# Minibinder variants against a Micromonospora avicenniae acetyltransferase

The target was a predicted GNAT superfamily acetyltransferase from Micromonospora avicenniae.

Target sequence: MTDPSGQVRSAERPDEAGHDENGTLSEDQAVLIDEVIDASHTTASGFRVVHDENRGTYDAIVGDREVAGLTYSTTGDDRIVLLGTSVLPEFRKQGVATALIRHVLDDVRAQGKTVTILCAIVRTFIEHNPEYADLIDVKHPGVTQRRPHSS

Starting binder: QPSSIRTEKVRVLDHLFQLDFDKDKEEIYIYSLNGKKKLIDKFKRFPFMPINSIINFLYYLVEQ

This is the structural model for those sequences.
């Protein structure tokens, strides 16, 4: 049996952390963007956060179930690269993403580190919570807010 | 033995990477293939994490 291994696929640059060709976020990301903008959501507990350093994730757990995660990479001693935020559909719109991101950024500050942001949801969170903006790495900020075409 | 790992080779600009997706462990391994195969990173793939997050990270690595 022959595997077609050895095929190489060229990857195109993703549109600004998940935007489609019209600058529109995917439905999943749009829901989480709306969640982190909405200051009326409580961040009341009901979950705990577990930091898995070996696999580069912060997991939000309800009971025995992982319901959300924020994935990161370390590329340098003092910098954390934030890749993406995921929340199971039935746990969206409850402030889970907001609480998870806040926990992660508080933990990054406690570690004395900076962040490179490759996650649109985290970027939006910081735009609405600017007390965290000083965590953004000066040399490697990642994806900054971009305005589509100016006139 | 049958492997739970799917492997893909991806070119980003002039760099070649190998992505190993371990379904059983829910992990992704990233290797550089420019020269000797070298492990760059390993992280957990949480459900609903878009593949574009991985591709975006590869672009970041190449362009830094």
């Amino acid at each position: 049996m022959t595997d077609p291994s050895g095929q190489v696929r060229s990857a195109e640059r993703p549109d600004e952390a998940g935007h489609d060709e019209n600058g529109t976020l995917s439905e999943d990301q749009a829901v989480l963007i709306d969640e982190v903008i909405d200051a009326s959501h409580t961040t009341a507990s009901g979950f705990r956060v577990v930091h898995d350093e070996n696999r580069g994730t912060y997991d939000a757990i309800v009971g025995d179930r992982e319901v959300a995660g924020l994935t990161y990479s370390t590329t340098g001693d003092d910098r954390i690269v934030l890749l993406g935020t995921s929340v199971l559909p039935e746990f969206r719109k409850q402030g889970v993403a907001t609480a998870l991101i806040r926990h992660v950024l508080d933990d990054v500050r406690a570690q004395g580190k900076t962040v490179t942001i490759l996650c649109a949801i985290v970027r939006t969170f910081i735009e609405h919570n600017p007390e965290y903006a000083d965590l953004i790495d000066v040399k490697h900020p990642g994806v900054t807010q971009r305005r589509p075409h100016s006139s | 033995q049958p492997s739970s790992i799917r492997t893909e080779k991806v070119r980003v600009l002039d760099h070649l990477f190998q992505l190993d997706f371990d379904k059983d462990k829910e992990e992704i391994y990233i290797y550089s293939l420019n020269g000797k195969k070298k492990l760059i990173d390993k992280f957990k793939r949480f459900p609903f994490m878009p593949i574009n997050s991985i591709i975006n990270f590869l672009y970041y690595l190449v362009e830094q």

All structures and binding effects here were estimated by computation and would take experiments to confirm.

## V12A and K44L

Binder V12, in the first strand, only grazed target A11. K44, in the fourth strand, hydrogen-bonded backbone to backbone with target R55, lay against R55 and T57, and formed salt bridges with D59 and E66.

Our calculations indicated that the pair disfavored complex formation, so the starting binder remained the working design. The variant could not be placed reliably on the target. Leucine cannot pair with the acidic patch, a likely cost, although V12A may have contributed.

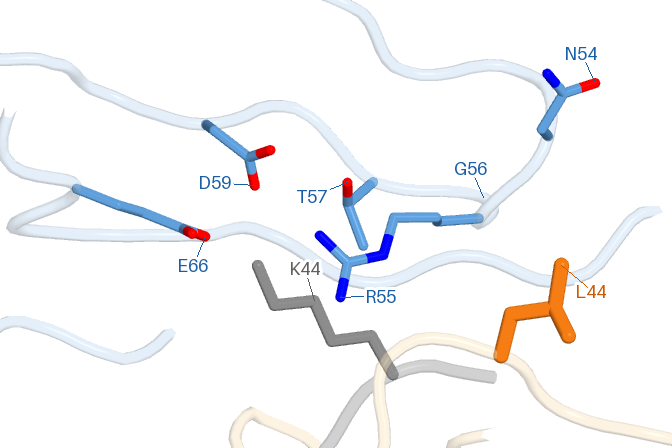
K44L near target R55, D59 and E66, with the old side chain gray, the new one orange and target residues blue. In every panel, a dashed line is a polar contact in that particular model; the text counts only contacts that most of the models share.

## R11H and K25H

Both binder residues used their backbones: R11, in the first strand, hydrogen-bonded to target R9 and A11, and loop residue K25 to target R55.

The model suggested that affinity stayed about where it was, and neither mutation was kept. The histidines retained those bonds, and H11 also touched target V8 and S10. Backbone bonding probably leaves some freedom in the side chain.

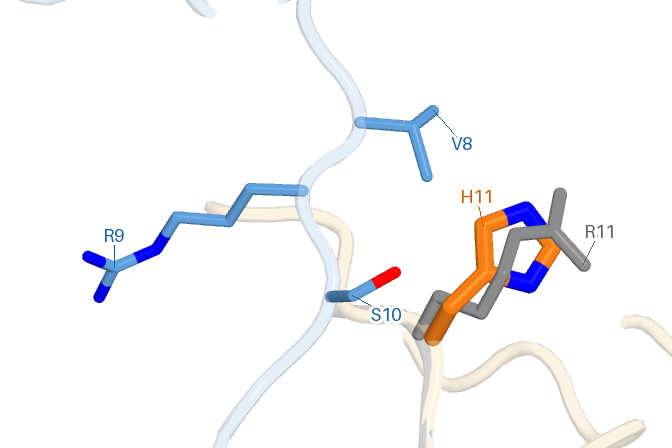
R11H beside target V8, R9 and S10.

## E27D and E63Y

Each binder glutamate formed a salt bridge with a target arginine: E27, in the third strand, with R55, and E63, in the helix, with R13.

The predicted consequence was weakened binding, and the working design stood. Neither replacement held a steady contact, and binder N52 and I55 lost target P14. Aspartate was probably too short for its bridge, while tyrosine lacked the charge.

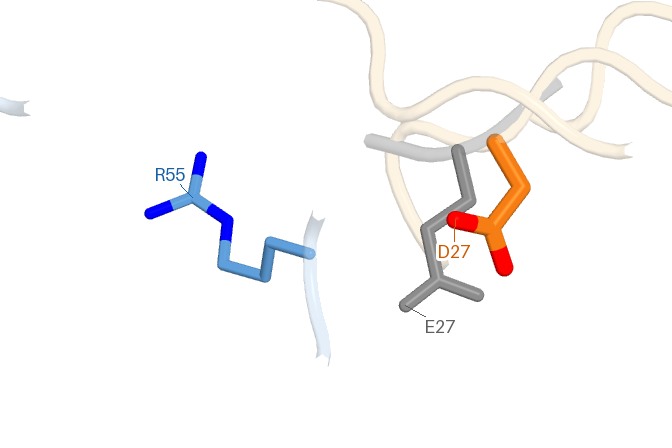
E27D near target R55.

## K42R, F46M and N56L

Binder K42, in the fourth strand, brushed target N54 and R55. Loop residue F46 rested on target E66, A68, G69 and S86, while helical N56 skimmed P14, A17, L118 and V143.

Under these mutations, computed affinity held roughly steady, and none was carried forward. R42 hydrogen-bonded to target N54, and L56 settled against R13, P14, A17 and L118. However, M46 kept only G69 and S86, and binder Y60 traded its bond to target R79 for one to G142. Gains and losses may have cancelled.

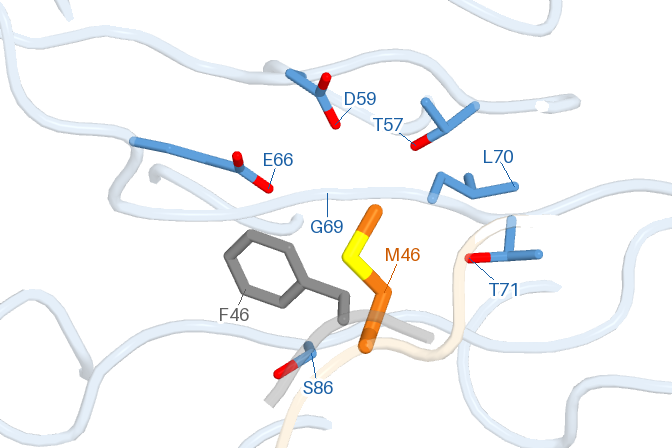
F46M near target G69, T71 and S86.

## K42R and F46L

This variant again replaced binder K42, at the edge of target N54 and R55, and F46, which lay over the target's strands around G69 and S86.

Our calculations indicated that the pair favored complex formation, and it became the working design. R42 again hydrogen-bonded to target N54, while L46 fitted against G69, L70, T71 and S86. Branched leucine may suit this surface better than phenylalanine or methionine, though its effect was not isolated.

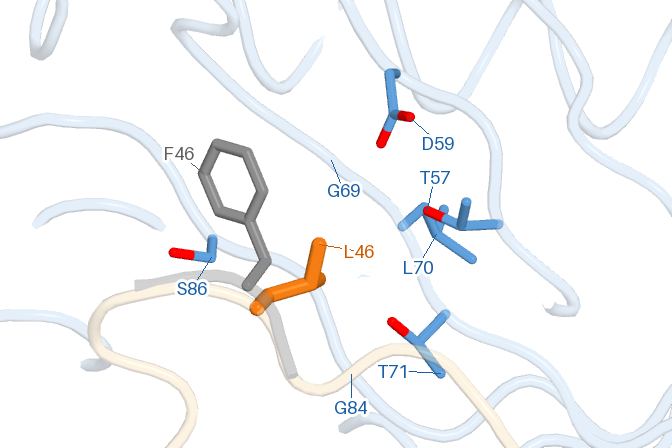
F46L against target G69, L70, T71 and S86.

## D41V and E63D

Binder D41, in the fourth strand, hydrogen-bonded to target S73 and touched T75. E63 formed the salt bridge with target R13.

The model suggested lower affinity than before, so both mutations were dropped. V41 hardly reached S73, and binder F43 lost target T71. Since D63 preserved the salt bridge, the missing hydrogen bond at position 41 seemed the likelier cause.

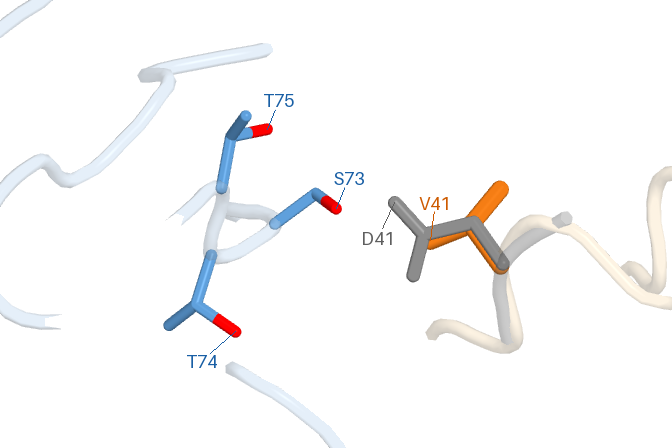
D41V beside target S73 and T75.

## N56L, F57Y and Y59W

All three positions lay in the binder's helix. N56 only loosely approached target P14, L118 and V143, and F57 sat against S73, V81, L83 and L118. Y59 covered target E12, R13 and P14, hydrogen-bonding to the backbones of A11 and R13.

Strengthened binding was predicted, and all three joined the working design. L56 nestled against target P14, A17 and L118, while Y57 kept the ring's contacts and added a hydrogen bond to S73. W59 retained E12, R13 and the bond to A11. Better nonpolar packing and the new hydroxyl plausibly helped, but no mutation could be credited alone.

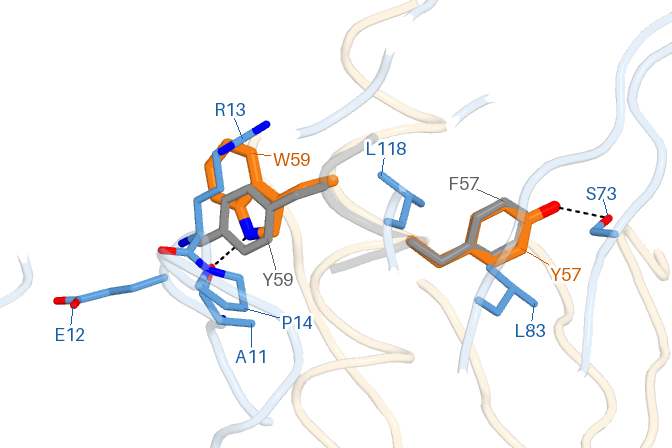
F57Y and Y59W among target A11, E12, R13, S73, L83 and L118.

## K25W, F48E and W59H

Binder K25 made a backbone hydrogen bond to target R55, and loop residue F48 leaned on target D28 and P89. W59 lay along target E12 and R13 and bonded to A11.

Predicted affinity fell sharply, no dependable binding arrangement emerged, and the working design was retained. Glutamate at 48 would remove a ring from target P89 and bring like charge near D28. The smaller ring at 59 or the bulk at 25 could also have hurt.

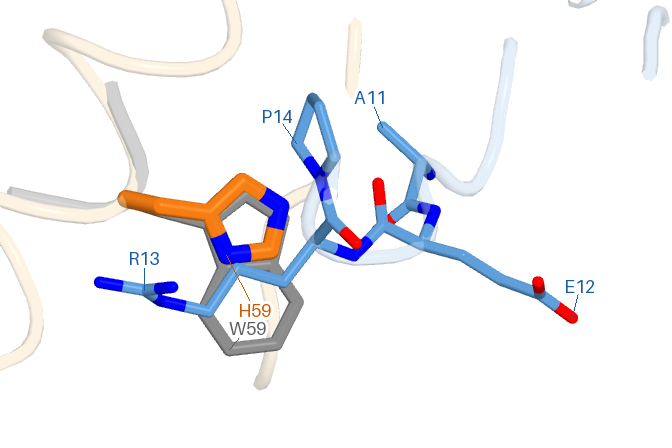
W59H near target A11, E12, R13 and P14, with the variant laid onto the earlier design's pose.

## R11K and S53F

Binder R11 paired through its backbone with target R9 and A11. S53, in the helix, made only glancing contact with target A17 and L83.

By our calculations, the pair disfavored complex formation, and it was set aside. K11 kept the backbone bonds. F53 reached target A17, G18, Q29, L83 and G84, but binder M49 lost L83. The large ring may have crowded its neighbor despite gaining contacts of its own.

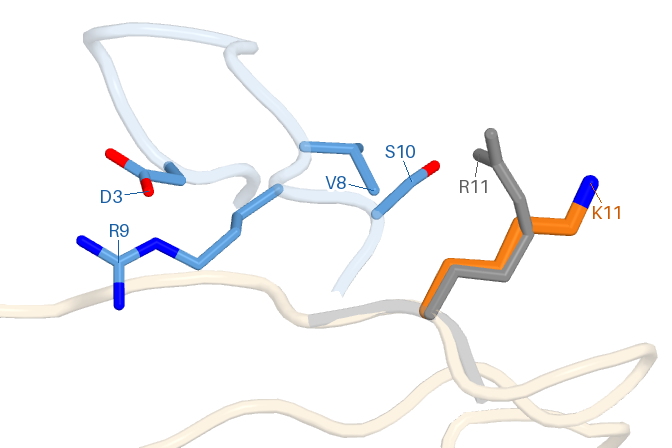
R11K beside target V8, R9 and S10.

## F48Y and M49A

These adjacent binder loop residues touched different patches: F48 met target D28 and P89, and M49 met T71 and L83.

The model put affinity far lower than before, and the working design was unchanged. A49 had no lasting contact, Y48 only skimmed its site, and binder R42 lost a hydrogen bond to target N54. Removing methionine's long nonpolar side chain may have unseated the loop.

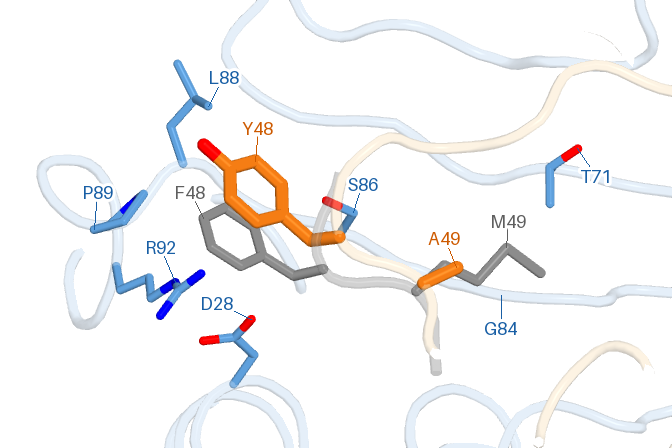
F48Y and M49A near target D28, T71, S86 and P89.

## F48A and M49G

This variant shortened the same binder residues, F48 over target D28 and P89, and M49 over T71 and L83.

The computed consequence was greatly weakened binding, with no trustworthy placement on the target, and neither mutation was retained. Both nonpolar anchors were gone, and glycine probably made the loop more flexible as well.

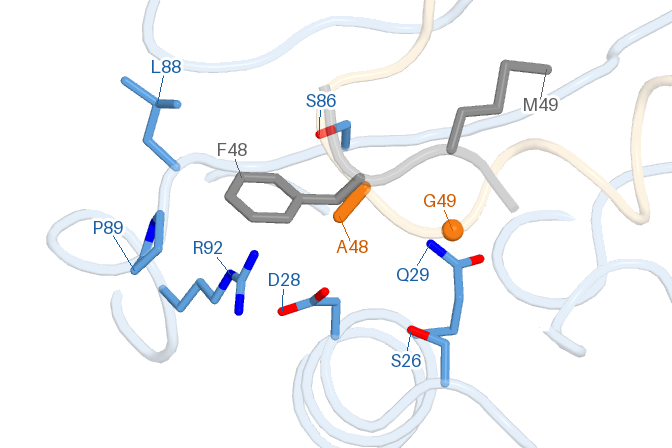
F48A and M49G near target D28, Q29, S86 and P89, with the variant laid onto the earlier design's pose.

## L46R and E63N

Binder L46 lay against target G69, L70, T71, T85 and S86. E63 touched target R13 and paired with its charge.

Under these mutations, modelled affinity went down, so the working design stood. R46 formed salt bridges with target D59 and E66 and hydrogen bonds with T57 and T71, but covered only G69 and S86 of leucine's patch. N63 lost R13, and binder P47 lost its backbone bond to target S86. The new bridges, to acids already served by binder K44, apparently did not repay these losses.

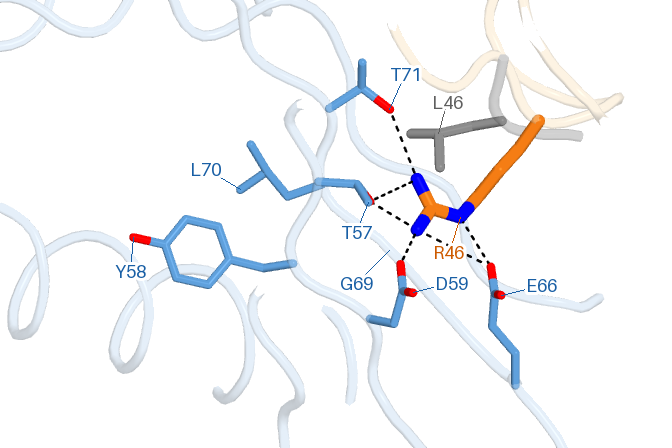
L46R near target T57, D59, E66 and T71.

## R45Y and F48Y

In the binder's loop, R45 had no steady partner on the target, while F48 rested on target D28 and P89.

Our calculations indicated that the pair favored complex formation, and both entered the working design. Y45 also lacked a steady partner, Y48 kept D28 and P89, and binder E27 gained contact with target R55. These contacts did not clearly explain the improvement. Tyrosine could evidently fit at 48, pointing to M49A as the main problem in the earlier pairing.

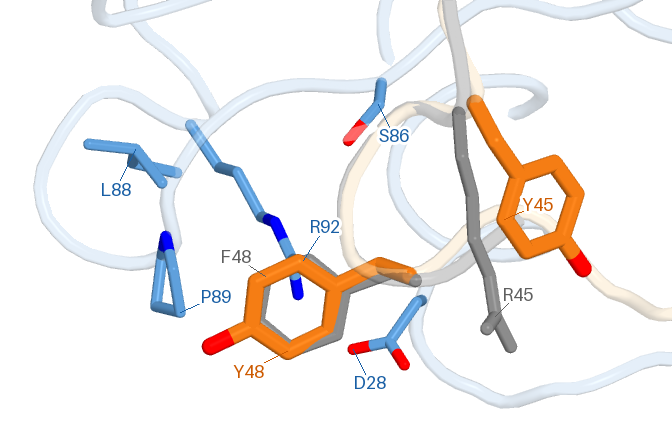
F48Y and R45Y, shown with target D28, L88, P89 and R92.

## R11N and Y60Q

Binder R11 made its backbone bonds to target R9 and A11. Helical Y60 hydrogen-bonded to target R79 and lay against V81, T116 and L118.

The model suggested reduced affinity, and the variant was discarded. N11 preserved the backbone bonds and touched target V8 and S10, whereas Q60 kept only L118. Losing tyrosine's broad ring and hydroxyl was the likelier cost, and new hydrogen bonds from binder S53 did not appear to compensate.

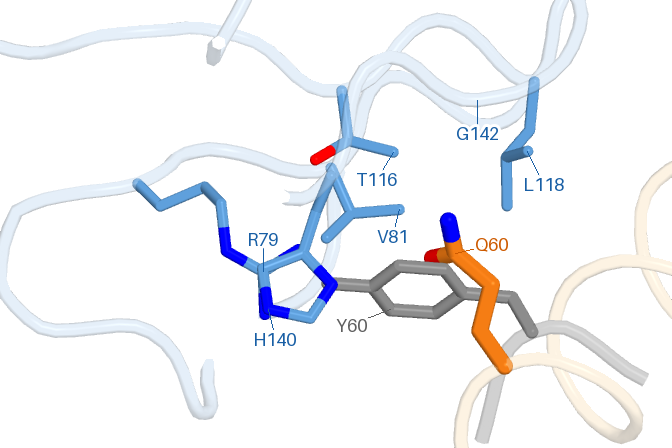
Y60Q among target R79, V81, T116 and L118.

## E8Y, I40Y and L56F

In the binder's strands, E8 had no stable target contact and I40 just grazed target T75. Helical L56 sat against target P14, E16, A17 and L118.

Binding was predicted to be roughly preserved, and the mutations were not adopted. Y8 reached target T2, D3 and P4, Y40 remained marginal, and F56 added V143. Binder Y57, however, lost its packing with target S73 and V81, so the added bulk may simply have redistributed contact.

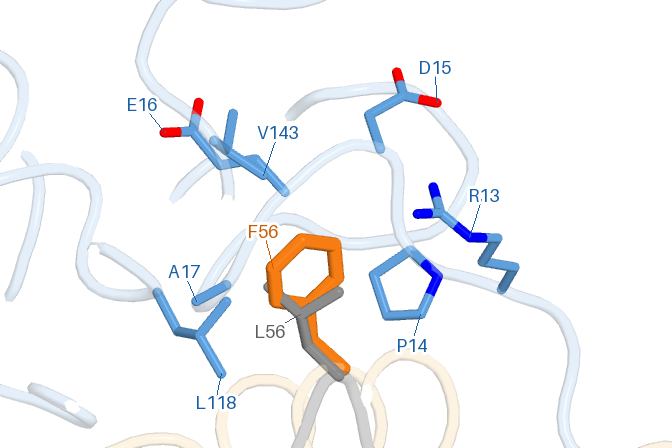
L56F among target P14, E16, A17, L118 and V143.

## Y48K and I55M

Binder Y48 covered target D28 and P89, and helical I55 touched target A11 and P14.

Under this pair, computed affinity dropped steeply, and the working design was kept. K48 lost P89 and scarcely met D28, despite their opposite charges, while M55 kept only P14. This fitted a need for an aromatic ring at 48, though I55M may have shared the blame.

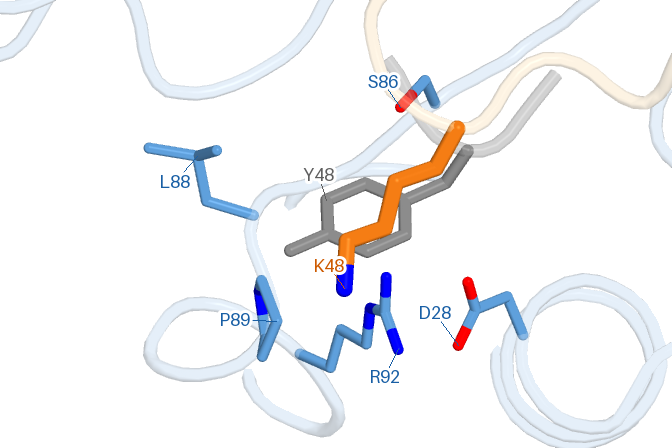
Y48K near target D28 and P89.

## The final design and what the target favors

The best design carried K42R, R45Y, F46L, F48Y, N56L, F57Y and Y59W. It was predicted to bind far better than the starting binder, with a confidently modelled interface.

Final binder: QPSSIRTEKVRVLDHLFQLDFDKDKEEIYIYSLNGKKKLIDRFKYLPYMPINSIILYLWYLVEQ

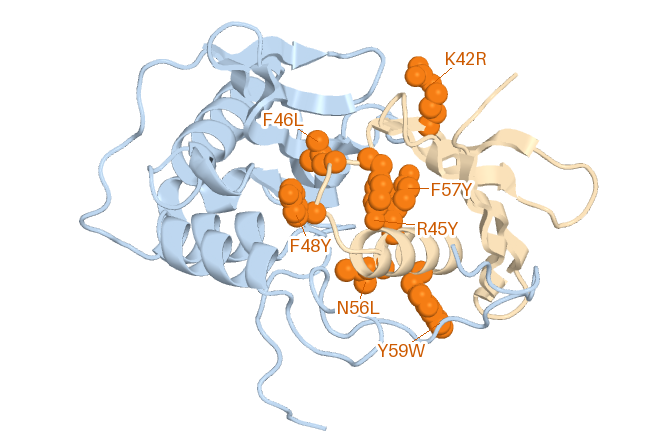
The whole final complex, with the target pale blue, the binder pale orange and side chains that differ from the start as orange spheres.

Mutations were always tested in groups, so individual preferences remain inferences. In the binder's loop, the predictions favored leucine at 46 against target G69 to T71, an aromatic ring at 48 over P89, and methionine at 49 against L83. In the helix, they favored leucine or a similar nonpolar residue at 56 near target P14 and L118, and aromatics at 57, 59 and 60, with tyrosine hydroxyls reaching target S73 and R79.

Around these, the favored polar pairs were binder K44 with target D59 and E66, E27 with R55, E63 with R13, D41 with S73, and R42 with N54. Binder positions 9 and 11 supplied backbone pairing, which survived every substitution at 11.

The predictions argued against charge at 48, small residues at 49, bulk at 53, arginine at 46, and removing the ring at 60 or the established polar pairs. Extra contacts tended not to help when existing ones were lost in exchange.